Interviewer: The target, an HxlR family transcriptional regulator, is: MAVGIQAEGHPGGARRDGFHSDCPGRVLFRHVANRWGVLILTALRHGPLRFAALRDGVDGISEKMLSRNLRDLVRDGLVHREVEPTTPPGVTYSLTPLGEQLAARVHGLLTWVGDHTPDVLAARRRHDEARP

The starting nanobody is: QVQLQESGGGLVQAGGSLRLSCAASGSTSSILVTGWYRQAPGKEREQVAGIASDGVTTYADSVKGRFTISRDNDTVYLQMNSLKPEDTAVYYCAALAKDPGGGGYFPEYWGQGTQVTVSS

Predicted structure:
């Protein structure tokens, strides 16, 4: 009975499940921190998109890889899949409230990369020029 | 690079209507989604409506049935009907676009905002 009280916050004792190779947090990290997950979440930040719009917006993704990543993100509760009442029926993908929180943080990371790539490249040149 | 310019804000009595416009210029063919957001004093910015490049639209529950988003060429409109004092906010246009270099990120562009004030 005492275990039930603690389970409401975090099952088990560890707060850092995402850093073990066989824990649920590590699996989630792989879904959202890979190239395709990052790009899909970011593409959906301003509203729903159909499959073809997502494929076209995420440069270089195959239909098979897009479908696989969407399935994982839907199962994770980060993306919502909805069948539209159109003729023919359309399927749209959107961020859930949880997915919106994550996508905002992912977007921040991508923005930092875009803003600071020149600084990183300059540092790399200085390091490489200092080599004997 | 995309630039967004909002217009159409102003003062209106409750029950009235306004039409906001968001004119996009620059690399507009790269836009995936254009959206309207609003921020009232002391509140967080919230999405009001969005329109994707393929025409898919979305609306916040608080405005559904009263607001309509549409697009004509590079201009996105927000028709706001049956306005309430609670709709008073600065309204921002935003666009999510694909990076022309294919670097794998989606740049975000924002307008300067336009004030909408609904008096009781």

Where do they meet?

Designer: Around the target's H46–R50 loop and nearby helices, including L39, T42, A43 and G57. Numbering is sequential along each chain, not an antibody scheme. Every structure and binding outcome here is computed, not measured.

Interviewer: Binder D54, in CDR2, grazes target R50 and A53. Does D54Y enhance affinity over the starting sequence?

Designer: No, predicted affinity is diminished, with no reliable placement on the target. Tyrosine may be too bulky here, and it removes a negative charge near R50.

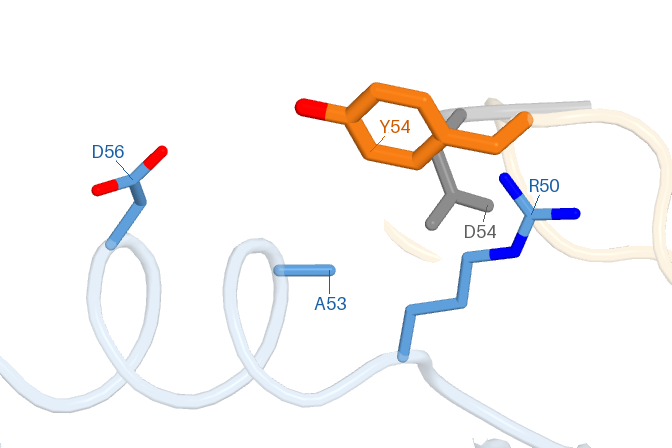
D54Y near target R50, A53 and D56, with the old side chain gray, the new orange and target residues blue. Dashes in these pictures mark polar contacts in a single prediction; the description keeps to bonds found in a majority of the models.

Interviewer: Binder T58 rests against target P48, and A94 brushes target H46. Is binding preserved, improved or reduced following T58I/A94S?

Designer: Preserved, the model suggests. Both replacements keep those contacts, so the altered polarity apparently offers little. The parent sequence stays.

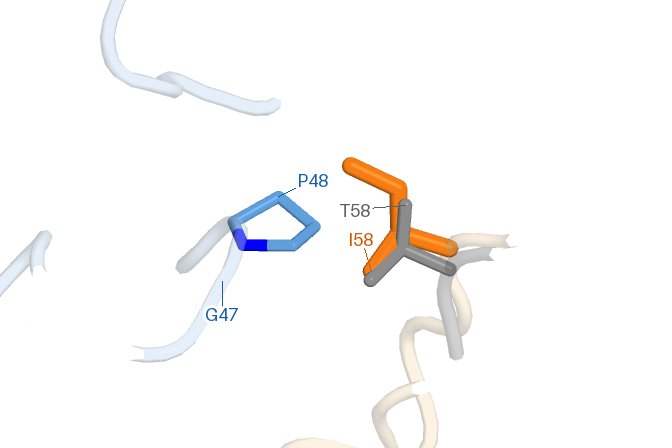
T58I beside target G47 and P48.

Interviewer: In CDR3, K98 skims target D56 and G57. What affinity change is expected for K98R?

Designer: None to speak of. Arginine settles against G57 and binder Y105 reaches target G114, but the charge is unchanged, which may explain the tie. Lysine stays.

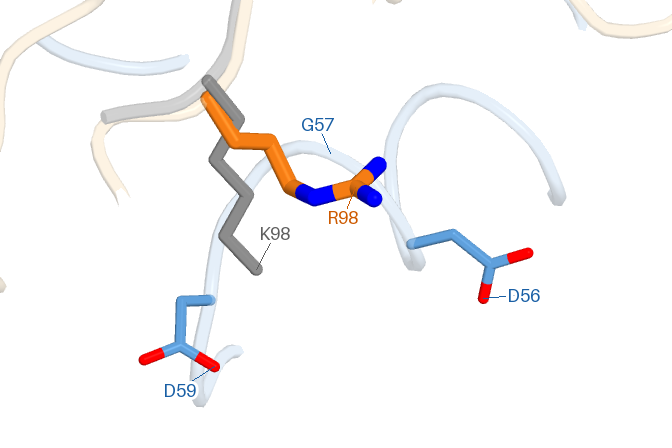
K98R near target D56, G57 and D59.

Interviewer: Binder A52 lightly touches target P48 and L49. Does A52P bind better than the parent sequence?

Designer: No, modelled binding is weaker and the arrangement uncertain. Proline restricts the backbone and removes its amide hydrogen, possibly distorting CDR2.

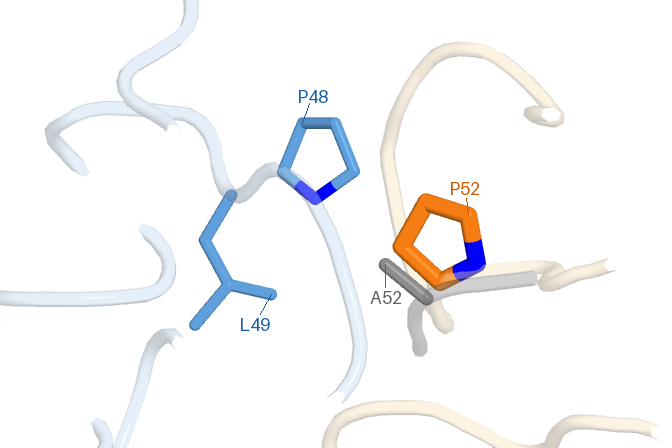
A52P beside target P48 and L49.

Interviewer: Binder V33 contacts target H46 and L49, and D54 borders target R50 and A53. Binder E108 forms a salt bridge with target R45, hydrogen-bonds to H46 and touches H107. How does binding fare with V33F/D54Y/E108Q?

Designer: It is predicted to be greatly reduced, with no dependable complex. D54Y is unfavorable alone; another aromatic ring and the loss of E108's charge may add to that, but their effects aren't separable.

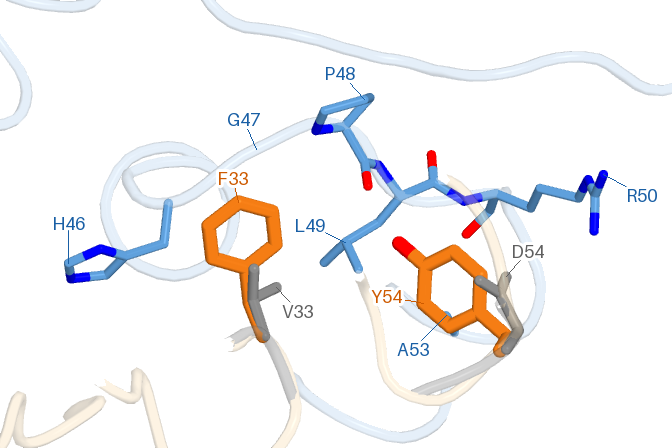
V33F and D54Y laid onto the parent's pose, near target H46 through R50 and A53.

Interviewer: Binder G50 only just reaches target H46. What is expected of G50H?

Designer: Little change in affinity. The histidine lies against target H46 and G47 and hydrogen-bonds to H46's backbone, while binder Q47 loses its bond to that backbone. It looks like an even trade, and glycine remains.

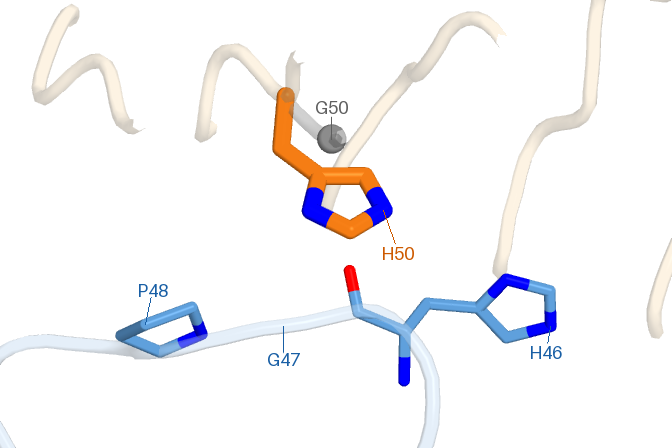
G50H beside target H46, G47 and P48.

Interviewer: Binder V56 covers target P48, R50 and T92, while F106 nestles among target L39, T42, A43, G57 and V58. Does V56G/F106W enhance affinity?

Designer: No, computed affinity is diminished, and the binder finds no convincing position. Glycine gives up a packing side chain and tryptophan may overfill its patch; either could be responsible.

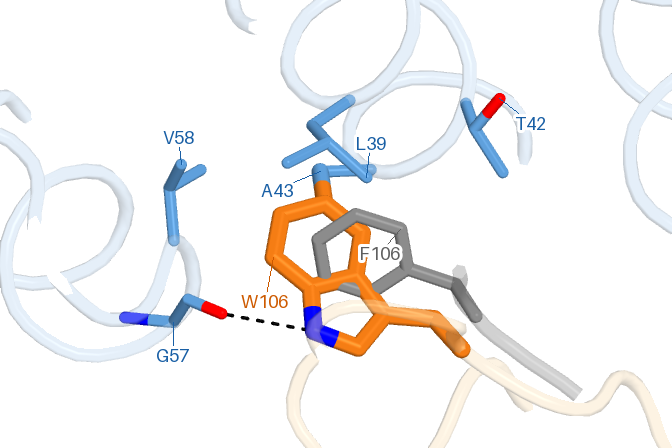
F106W among target L39, T42, A43, G57 and V58.

Interviewer: Back to CDR1, where V33 lies against target H46 and L49. Is binding preserved, improved or reduced with V33H?

Designer: Improved, by prediction, so this becomes the parent sequence. Histidine still packs against H46 and also hydrogen-bonds to its backbone, which valine's side chain cannot do. Binder D54 gains a bond to target R50's backbone, and both it and L32 meet target A53. These polar anchors plausibly outweigh the packing lost at binder Y37, Y105 and E108.

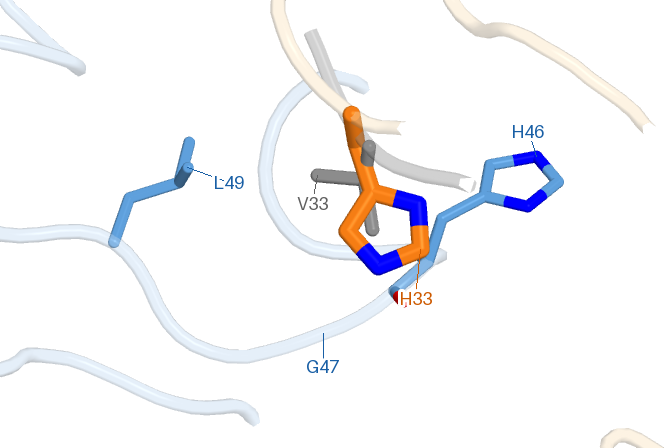
V33H beside target H46, G47 and L49.

Interviewer: D54 now has that backbone bond and presses against target R50 and A53. What change is expected from D54Y in this setting?

Designer: A large decrease in affinity, with no trustworthy docking. The penalty exceeds the earlier one, perhaps because aspartate now has a hydrogen bond to lose.

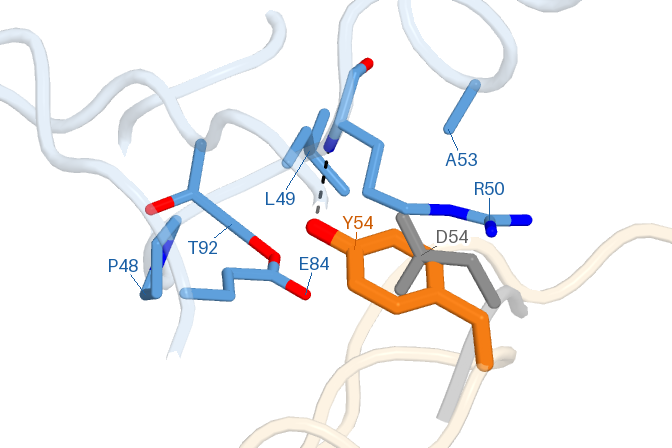
D54Y amid target P48, L49, R50, A53, E84 and T92.

Interviewer: Binder A52 grazes target P48 and L49, D99 bonds backbone to backbone with target G57, and F106 contacts target L39, T42, A43 and G57. Does A52W/D99S/F106T strengthen binding?

Designer: No, predicted binding is much weaker and the interface unresolved. Serine could in principle keep a backbone bond, so I suspect crowding at 52 or the missing ring at 106, though neither is isolated.

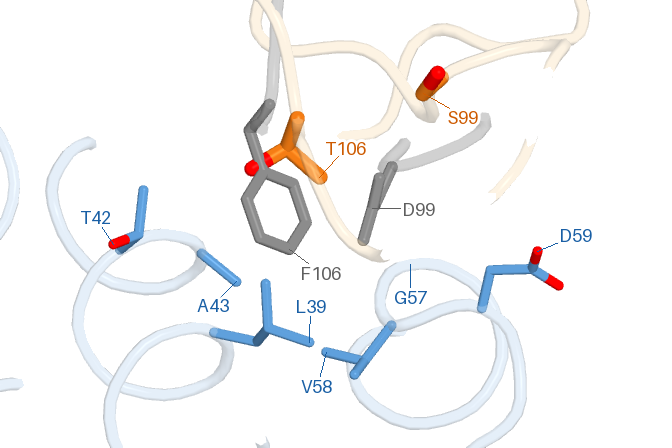
F106T and D99S laid onto the parent's pose, near target L39, T42, A43, G57, V58 and D59.

Interviewer: Binder T58 sits against target P48, and G104 skims target L39 and L110. What happens to binding following T58R/G104R?

Designer: It improves in the model, and both substitutions carry forward. R58 keeps the P48 contact, R104 has no stable partner, and binder Y105 regains target L110. Positive charge may suit nearby acidic residues such as target E100, but neither arginine shows a salt bridge in this design or can be credited alone.

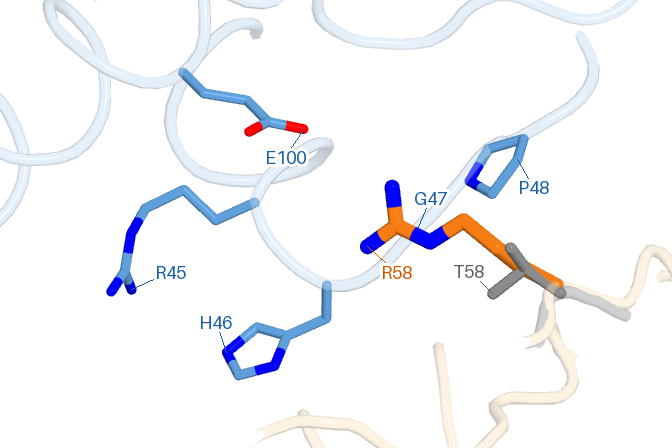
T58R near target R45, H46, G47, P48 and E100.

Interviewer: Binder P100 makes no lasting contact with the target. What affinity change is expected for P100D?

Designer: An increase, making this the parent sequence. Aspartate has no lasting contact either. Binder R104 gains target G114 and E108 packs against target H46, while L32 leaves target L49. The contacts don't clearly explain the gain; removing proline may let CDR3 settle differently.

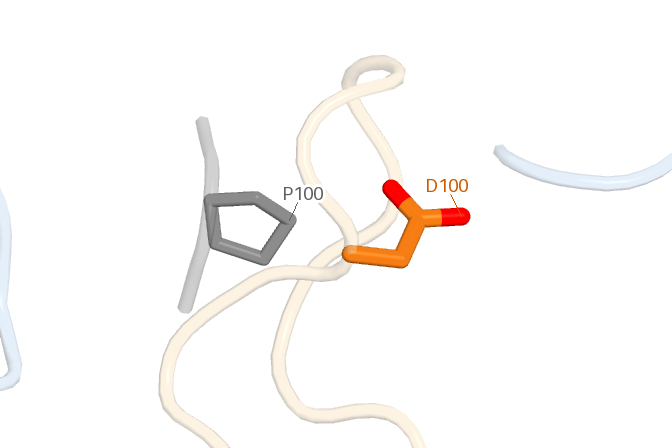
P100D with the previous binder laid onto the new pose and no target residue close enough to draw.

Interviewer: Binder A52 brushes target P48 and L49, L96 leans on target A43 and H46, and D100 has no regular partner. Does A52G/L96W/D100R enhance affinity?

Designer: Yes, predicted affinity is enhanced, and all three enter the parent sequence. W96 packs against and hydrogen-bonds to target H46. R100 forms a salt bridge with target D56 and bonds to its backbone, while G52 merely brushes L49. Binder H33 now bonds to target A43's backbone and L32 gains A43 and L49, though E108's bridge to target R45 is among the losses. The new polar pairings probably help, but the credit can't be divided.

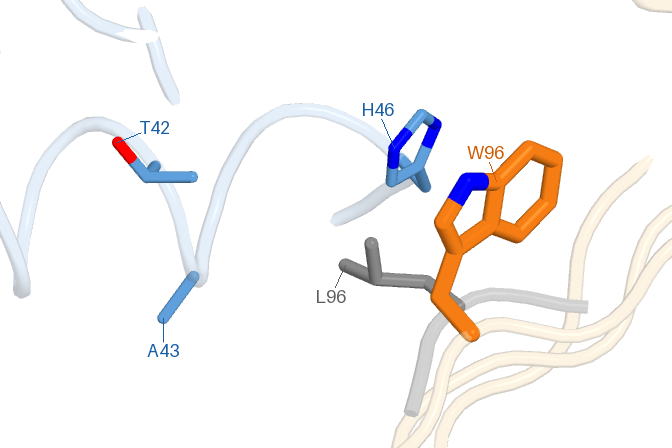
L96W beside target T42, A43 and H46.

Interviewer: Binder S53 grazes target L49 and A53, V56 covers target P48, R50 and T92, and W96 holds target H46. Is binding preserved, improved or reduced following S53V/V56W/W96L?

Designer: Sharply reduced, the model predicts. V53 remains peripheral. W56 gives up R50 but reaches target E84 and G90 and hydrogen-bonds to T92, and binder E108 regains its bridge to target R45. However, L96 packs against A43 and H46 without a hydrogen bond, binder L32 loses A43 and L49, and D54 loses A53. Gains at the edge may not repay a loosened center.

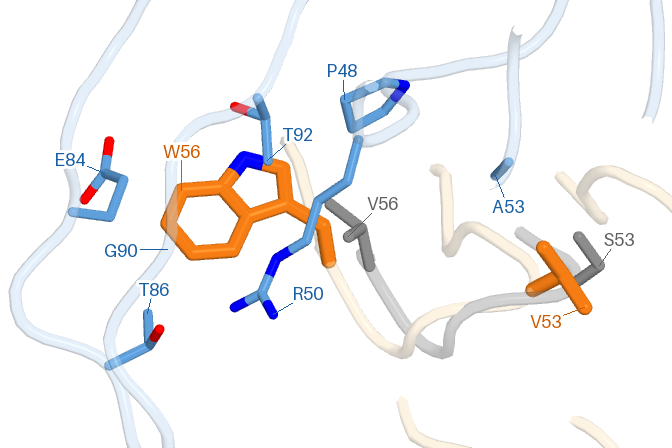
V56W and S53V near target P48, R50, A53, E84, T86, G90 and T92.

Interviewer: Binder H33 bonds to target A43's backbone and contacts H46, G47 and L49. Binder D54 bonds to target R50's backbone, and G101 skims target D59. What is expected for H33R/D54S/G101E?

Designer: A large drop in affinity, with no credible bound structure. Two backbone-binding side chains change together, and glutamate may repel D59; any of these could contribute.

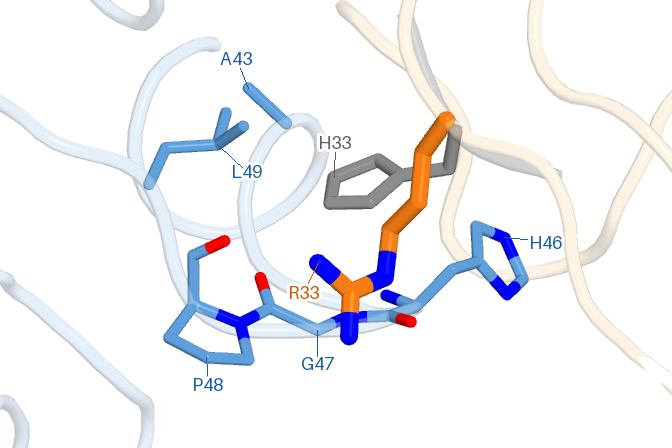
H33R laid onto the parent's pose, near target A43, H46, G47, P48 and L49.

Interviewer: Which design comes out best overall?

Designer: The one carrying V33H/A52G/T58R/L96W/P100R/G104R, predicted to bind far better than the start, with a confidently modelled interface: QVQLQESGGGLVQAGGSLRLSCAASGSTSSILHTGWYRQAPGKEREQVAGIGSDGVTRYADSVKGRFTISRDNDTVYLQMNSLKPEDTAVYYCAAWAKDRGGGRYFPEYWGQGTQVTVSS

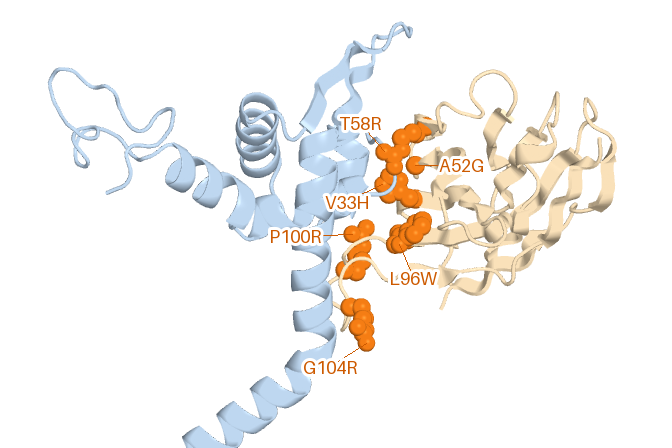
The final complex, target pale blue and binder pale orange, with side chains that differ from the start as orange spheres.

Interviewer: What does this target want from a binder?

Designer: The predictions favor hydrogen-bonding side chains around the target's H46 loop. Binder H33, Q47 and D54 engage the backbones of target A43, H46 and R50 respectively, and W96 holds H46. Histidine at 33 has direct support from a single substitution.

They also favor nonpolar packing from binder L32 on target A43 and L49, V56 on P48, Y105 on L39 and L110, and F106 on L39, T42 and A43. Positive charges line the rim: in the final model, binder K98 and R100 pair with target D56, R58 with E100, and R104 with D115, though their individual worth is unknown.

Avoid tyrosine at binder 54 and proline at 52, each unfavorable alone. More tentatively, since the evidence comes from combined substitutions, keep 52 small and retain H33, V56, W96 and F106.